Reading a nanobody interface on a bacterial EVE domain

The surface this nanobody covers, on a bacterial EVE domain-containing protein, is made largely of loops, with short pieces of helix and strand. It is rich in aspartates, set among prolines and a few other nonpolar side chains.

Target sequence: MAYWLFKSEPSVFSFADLMAAPDRRTGWDGVRNHQARNFLRDQIQVGDGILFYHSNADPPAIVGVARVTRAGHPDPTAFNPDDPHFDPKSDPARPTWYQVEIEGIVAIAPPLELPRLRKETRLEGMELLRKGSRLSVQPVSPEHFEVIMNLAGLDRHRLGLTG

Starting nanobody sequence: QVQLQESGGGLVQAGDSLRLSCAASGRTFSSNAMGWFRQAPGKEREFVAGISGGDGRTHYADFVKGRFTISRDNVKNTVYLQMNSLKPEDTAVYYCAAGSRRYLSVAESFYDYWGQGTQVTVSS

Computed backbone of the complex, before any changes:
């Protein structure tokens, strides 16, 4: 089992929006960075755990936990000319962009705010905390995921995030 | 400016079918979530059926699953609700709703645009 952090601007798609979605599930679409796309297409698997992170917020924070319910498949927004994520260069026969499906599990309340996370020495080396990191889909080590669960007062075994 | 206009409501007998239409103007909706809500007298407005933008995934409230079908005609910029096997409990004002994003939601606060509603009355 692997663990990931997904970034989303709350004005675009918040964790509350995920929890209000049908079956608390959504396609994680609109990813247009090649490294992040490669994670979605090639490495993320059903059952993987997700830290849902609100970027471009005041303050940015880890706000929830989700899980992967469907592995990488073509991102349909790339093919709809009316979609803001439309890519006219993407060939439907060999799609450039991929998504996964996710299900919201639980809110982290209170949120784990970025300034607090930067002070946590047990999170040293976490990609989220690296200066200049802009990667919207990034791996999280099992050790860092466990630290985040402890800070949130959550038990990954009770959430079914065991591997 | 986005405007939504429902039509097709009326008085019917239990077991009958009706088809509601929601004609939209002011923009195309192929990339937007759209849905139907209903409100019976003295009750909160509740989600009935929805269709996501882009991929056209559908979702139905449990009380209508198997009886109602939502569909979309992007050429006519119109969403439909086919209502079969109608029951007196389906009596309500039915509202068409549209969001500004592609993501489907069962929460009414997610939707930015609303029609004025069409009355459906099912007599026993």
């Amino acid at each position: 089992m692997a663990y990931w952090l997904f970034k989303s601007e709350p004005s675009v798609f918040s964790f509350a929006d995920l929890m209000a979605a049908p079956d608390r599930r959504t396609g994680w679409d609109g990813v247009r960075n090649h490294q992040a796309r490669n994670f979605l297409r090639d490495q993320i698997q059903v059952g993987d755990g997700i830290l849902f992170y609100h970027s471009n917020a005041d303050p940015p924070a880890i706000v929830g936990v989700a899980r992967v319910t469907r592995a990488g498949h073509p991102d349909p927004t790339a093919f709809n000319p009316d979609d803001p994520h439309f890519d006219p260069k993407s060939d439907p026969a060999r799609p450039t962009w991929y998504q996964v499906e996710i299900e919201g599990i639980v809110a982290i309340a209170p949120p784990l705010e970025l300034p607090r996370l930067r002070k946590e020495t047990r999170l040293e080396g976490m990609e989220l905390l690296r200066k200049g990191s802009r990667l919207s889909v990034q791996p999280v080590s099992p050790e860092h995921f466990e630290v985040i669960m402890n800070l949130a007062g959550l038990d990954r075994h009770r959430l079914g995030l065991t591997g | 400016q986005v405007q939504l206009q429902e039509s097709g409501g009326g008085l019917v007998q239990a077991g009958d079918s009706l088809r509601l239409s929601c004609a939209a103007s002011g923009r195309t909706f192929s990339s937007n979530a759209m849905g139907w809500f209903r409100q019976a007298p003295g009750k909160e407005r509740e989600f009935v059926a929805g269709i996501s933008g882009g991929d056209g995934r559908t979702h139905y409230a449990d009380f209508v699953k198997g009886r109602f079908t939502i569909s979309r005609d992007n050429v006519k910029n119109t969403v439909y609700l086919q209502m079969n096997s109608l029951k007196p409990e389906d009596t309500a004002v039915y509202y068409c709703a549209a969001g500004s994003r592609r993501y489907l939601s069962v929460a009414e606060s997610f939707y930015d645009y609303w029609g004025q509603g069409t009355q459906v009355t099912v007599s026993s």

The structures, and every verdict on whether binding rises or falls, come from computation and have not been checked by measurement. Residues are numbered sequentially along each chain, not by an antibody scheme. Each variant is built on and compared with the template, the best design so far. Changes are always in the nanobody, and the partners they touch are the target's.

Q: Ser30 in CDR1 hydrogen-bonds to the target's Asp82. What does S30G do?

A: It is expected to make little difference, and the template stays. Glycine keeps no lasting contact, so this hydrogen bond seems dispensable.

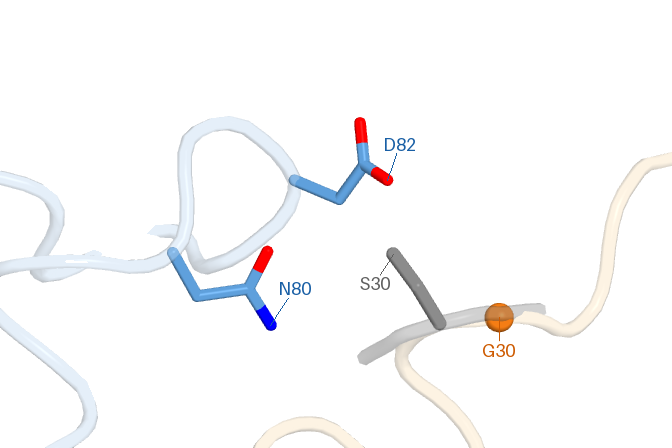
S30G near target Asn80 and Asp82, with the old side chain gray, the new one orange and target residues blue. Only one of the repeated predictions is pictured each time, with dashes for its possible hydrogen bonds; only those that persist from model to model count as bonds in the text.

Q: Thr28 in CDR1 grazes Asp82, while Tyr103 in CDR3 rests on Phe13 and hydrogen-bonds to Asp29. How do T28P and Y103L fare together?

A: They are expected to hurt badly, and no reliable binding arrangement emerges. Leucine lacks the ring and the hydrogen-bond donor, and proline may constrain CDR1, so either could be responsible.

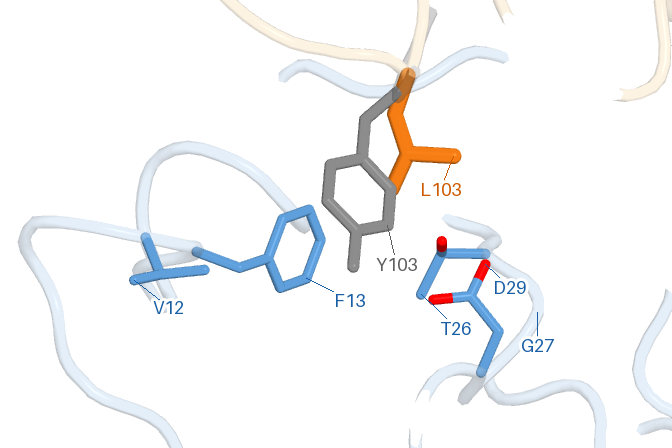
Y103L with target Val12, Phe13 and Asp29.

Q: Val106 in CDR3 makes a backbone-to-backbone hydrogen bond with Ala20. What about V106R?

A: This is expected to hurt. The complex becomes uncertain, but a long, charged side chain plausibly sits poorly beside the target's nonpolar Ala20 and Pro22.

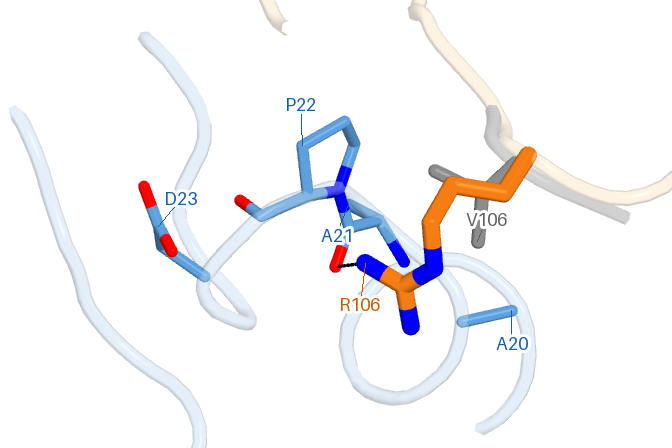
V106R beside target Ala20, Ala21, Pro22 and Asp23.

Q: What happens when Y103W replaces the tyrosine that meets Phe13 and Asp29?

A: On this template it is expected to hurt, and the nanobody cannot be placed with confidence. Tryptophan retains a ring and a donor, but its bulk may not fit the surrounding loops as they stand.

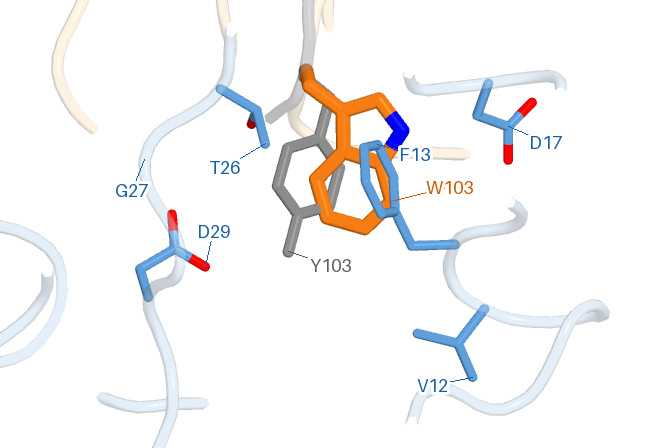
Y103W among target Val12, Phe13, Thr26 and Asp29.

Q: And if Y103E puts glutamate against those same partners?

A: We expect it to hurt severely. There is no trustworthy structure to inspect, though glutamate would remove the aromatic surface and bring negative charge toward Asp29.

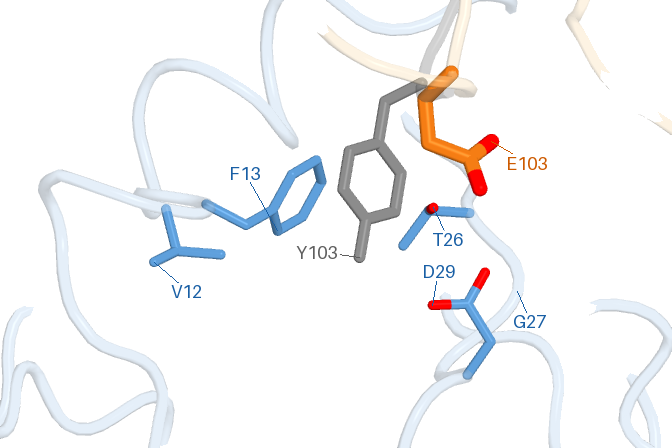
Y103E near target Phe13 and Asp29.

Q: Back at Val106, with its backbone bond to Ala20, what does V106L do?

A: It is expected to help greatly, and this variant becomes the template. Leu106 keeps the backbone bond and also lies against Pro22. Its extra reach probably lets it cover nonpolar surface that valine misses, without arginine's charge.

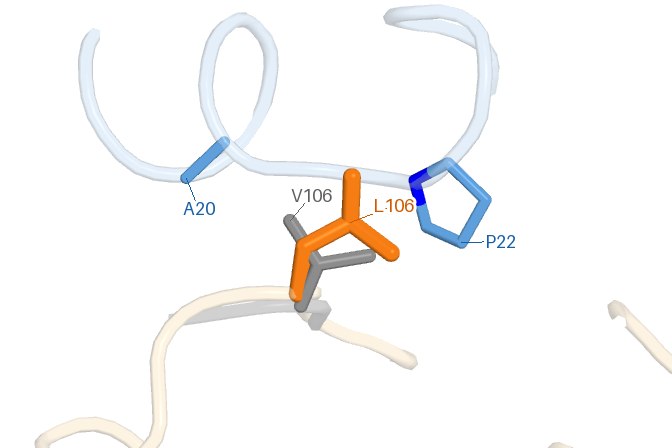
V106L with target Ala20 and Pro22.

Q: His59 in CDR2 leans on Pro22. Arg102 in CDR3 lies against Asp29 and Thr77 and forms a salt bridge with Asp29. What follows from H59Y with R102G?

A: The pair is expected to hurt heavily, leaving no dependable model of the complex. Losing the salt bridge is a likely cause, but the larger ring at 59 may contribute.

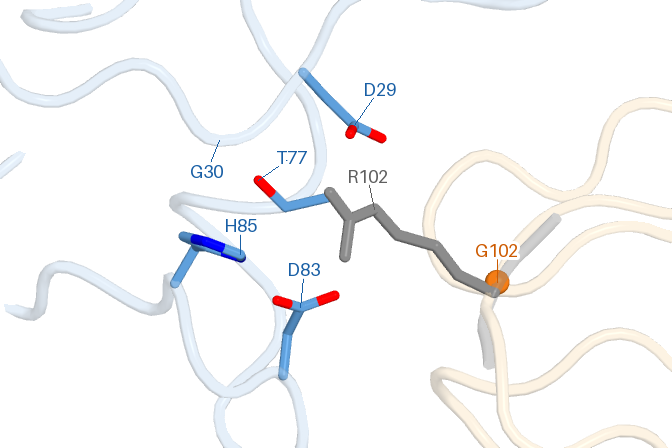
R102G, laid onto the earlier design's pose, near target Asp29, Thr77 and Asp83.

Q: Thr28 only brushes Asp82. Does T28S matter?

A: Binding is expected to stay about level, so the change is not kept. Ser28 gains a hydrogen bond to Asp82, another hint that such bonds at this edge are worth little.

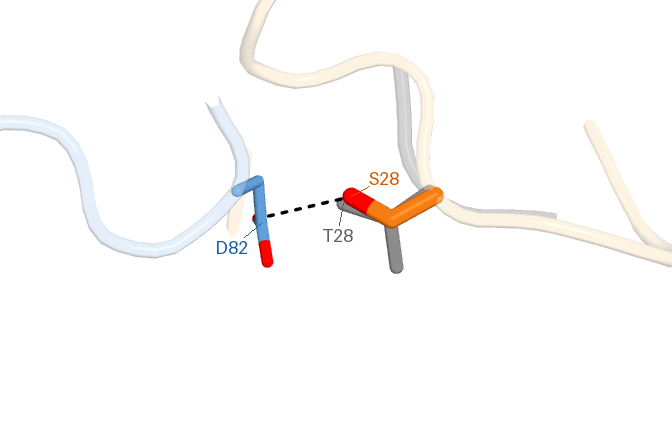
T28S beside target Asp82.

Q: Suppose H59A and R102Y replace the histidine on Pro22 and the arginine on Asp29 and Thr77. What then?

A: Together they are expected to hurt a great deal, and the binding arrangement is unresolved. Alanine offers Pro22 less surface and tyrosine cannot form a salt bridge, but their effects cannot be separated.

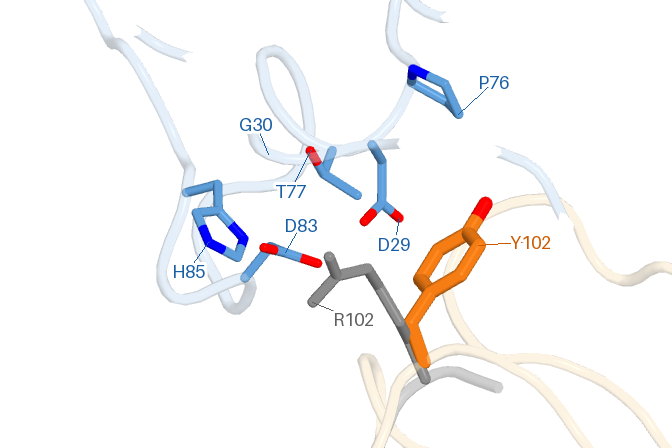
R102Y near target Asp29, Pro76, Thr77 and His85.

Q: Gly54 in CDR2 makes only glancing contact with Pro76. What does G54T bring?

A: It is expected to help, and it enters the template. Thr54 nestles against Pro76 and Asn80 and hydrogen-bonds to Asn80 and Asp83, although the nanobody's Arg102 loses its packing on Asp29. A small polar side chain seems to use space that glycine leaves empty.

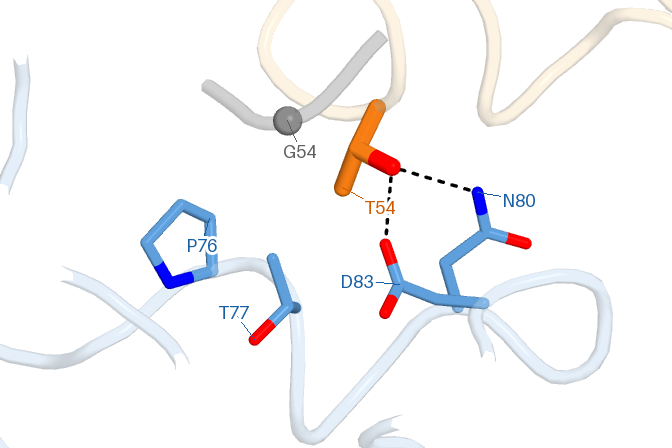
G54T among target Pro76, Thr77, Asn80 and Asp83.

Q: Thr54 now engages Pro76, Asn80 and Asp83, and Tyr103 meets Phe13 and Asp29. How does T54N with Y103W fare?

A: The combination is expected to help, and both changes are carried forward. Asn54 hydrogen-bonds to Asp29 instead, while Trp103 covers Val12 and Phe13 and keeps the bond to Asp29. The nanobody's Arg102 shifts its packing from Thr77 to Asp29. Since Y103W alone was unfavorable earlier, its value may depend on positions 54 and 106, and neither change can claim the gain alone.

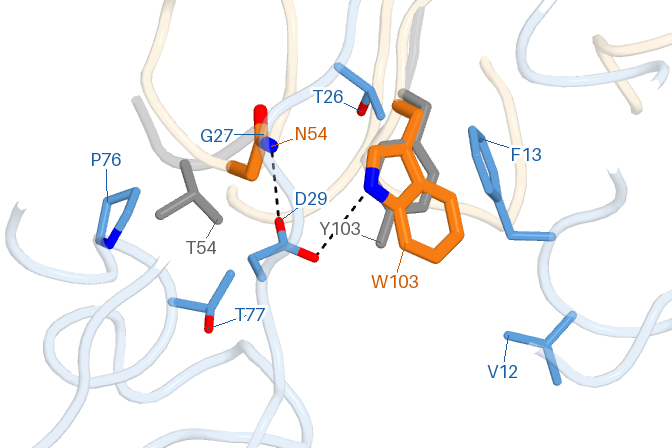
Y103W and T54N with target Val12, Phe13, Asp29, Pro76 and Thr77.

Q: Ala107 in CDR3 lies just within reach of Ala20. What about A107S?

A: No real effect is expected, and the template stands. Serine is equally marginal there, apparently finding no use for its hydroxyl.

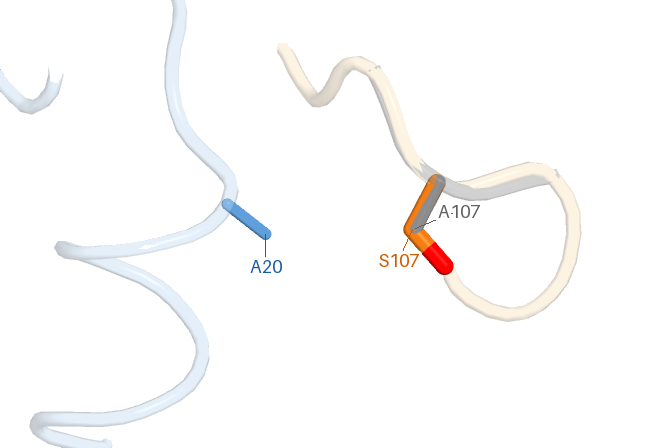
A107S near target Ala20.

Q: Ser31 in CDR1 hydrogen-bonds to the backbone of Asp82 and touches Asp82 and Asp83. Trp103 meets Val12, Phe13 and Asp29. What do S31D and W103Y do?

A: They are expected to hurt. Asp31 trades the backbone bond for one to Asn80 and sits close to the like-charged Asp83, while Tyr103 leaves Val12 uncovered. Either could outweigh the salt bridge that the nanobody's Arg102 gains with Asp83.

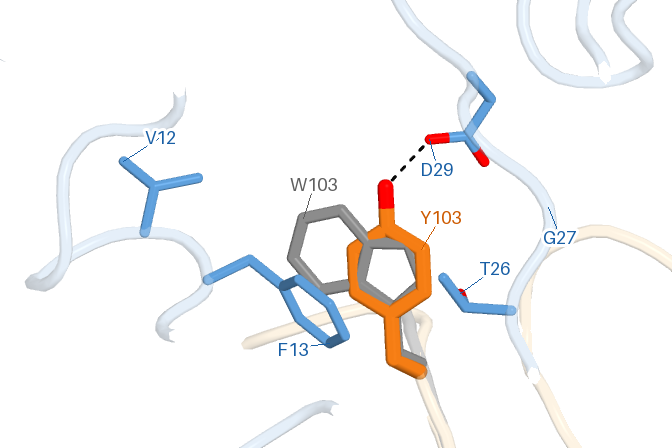
W103Y with target Val12, Phe13 and Asp29.

Q: Leu104 in CDR3 rests on Pro22. How does L104T compare?

A: It is expected to hurt. Thr104 still touches Pro22, but a smaller, more polar side chain probably covers it less well. Elsewhere, Trp103 loses Val12, and Asn54 turns from Asp29 to Asn80 and Asp83.

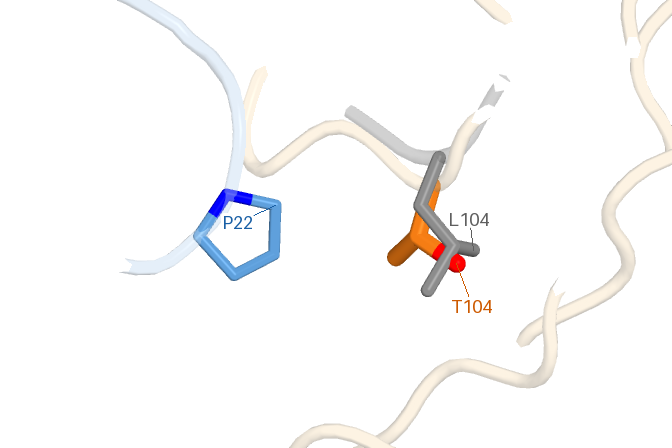
L104T against target Pro22.

Q: Arg102 presses on Asp29 and pairs with its charge. What is the effect of R102H?

A: We expect this to hurt. His102 hydrogen-bonds to Asp29 and touches Thr77, but the salt bridge disappears, and Asn54 and Trp103 both lose their bonds to Asp29. Mostly neutral histidine seems a poor substitute for arginine in this cluster.

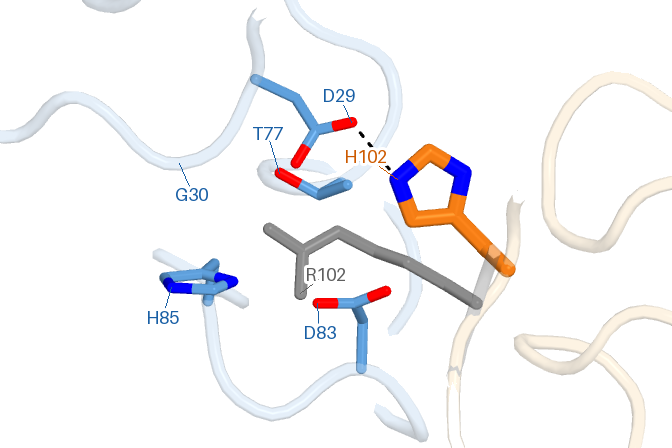
R102H near target Asp29, Thr77 and Asp83.

Q: Ser31 sits against Asp82 and Asp83, and Asn54 hydrogen-bonds to Asp29. What comes of S31D with N54T?

A: This pairing is expected to hurt. Asp31 again approaches Asp83, Thr54 lies on Pro76 and Thr77, and neither Thr54 nor Trp103 hydrogen-bonds to Asp29. Both variants containing S31D lose ground, which suggests charge repulsion, though it is never tested alone.

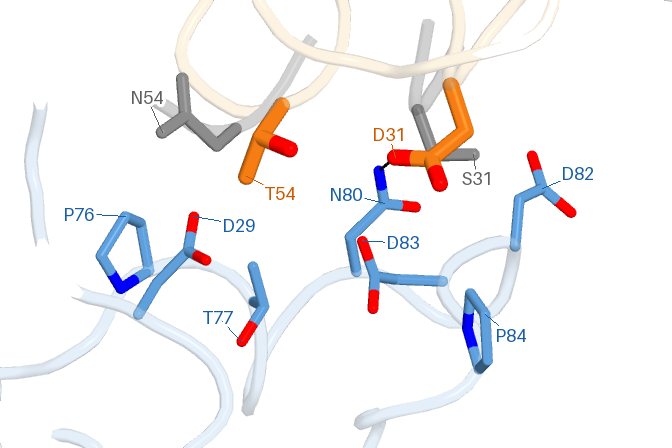
S31D and N54T with target Asp29, Pro76, Thr77, Asp82 and Asp83.

Q: Gly53 in CDR2 scarcely reaches Asn80. What does G53Y do?

A: It is expected to hurt sharply. Tyr53 contacts Thr77, Asn80 and Asp83, with a hydrogen bond to Asp83, but Ser31 loses its backbone bond to Asp82 and the nanobody's Asp55 leaves Pro76. The ring probably displaces its neighbors, so new contacts need not mean a better fit.

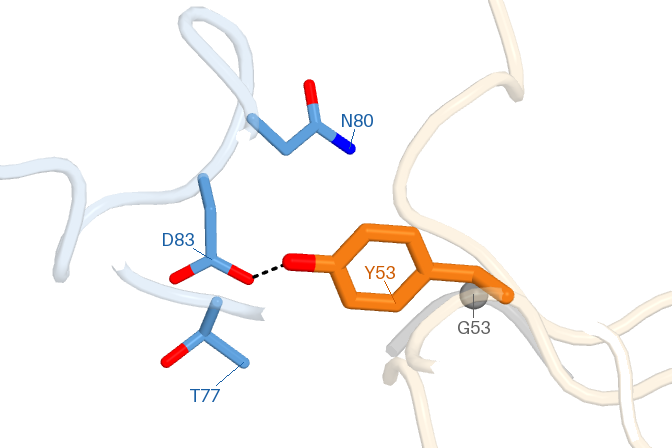
G53Y among target Thr77, Asn80 and Asp83.

The best design carries G54N, Y103W and V106L relative to the start. It is predicted to bind far better, with a confidently modelled interface.

Final nanobody sequence: QVQLQESGGGLVQAGDSLRLSCAASGRTFSSNAMGWFRQAPGKEREFVAGISGNDGRTHYADFVKGRFTISRDNVKNTVYLQMNSLKPEDTAVYYCAAGSRRWLSLAESFYDYWGQGTQVTVSS

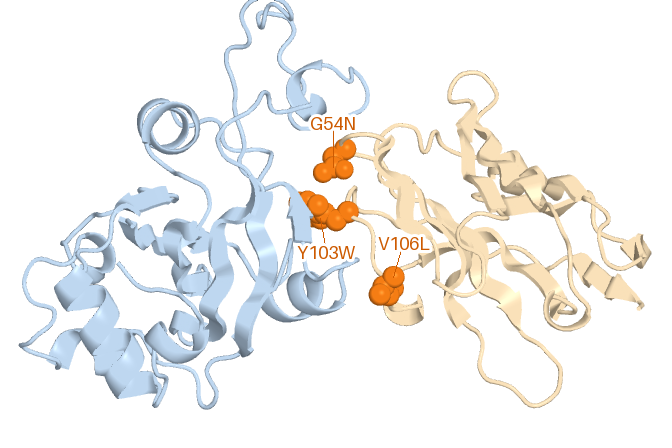
The whole final complex, with the target pale blue, the nanobody pale orange and side chains that differ from the start as orange spheres.

What does this target want from a binder? The predictions favor nonpolar cover for its Pro22, from leucines at nanobody positions 104 and 106, with His59 alongside. Around its Asp29 they favor arginine at 102 and hydrogen-bond donors at 54 and 103. Position 103 appears to need an aromatic ring against Phe13, with tryptophan favored only in the company of Asn54 and Leu106. The nanobody's Arg101 and Arg57 form salt bridges with the target's Asp17 and Glu101, though neither is varied here.

The predictions argue against bulk at 53, arginine at 106, threonine at 104, glutamate at 103 and replacing Arg102, and, less certainly, against negative charge at 31. Small substitutions at the peripheral positions 28, 30 and 107 are expected to matter little.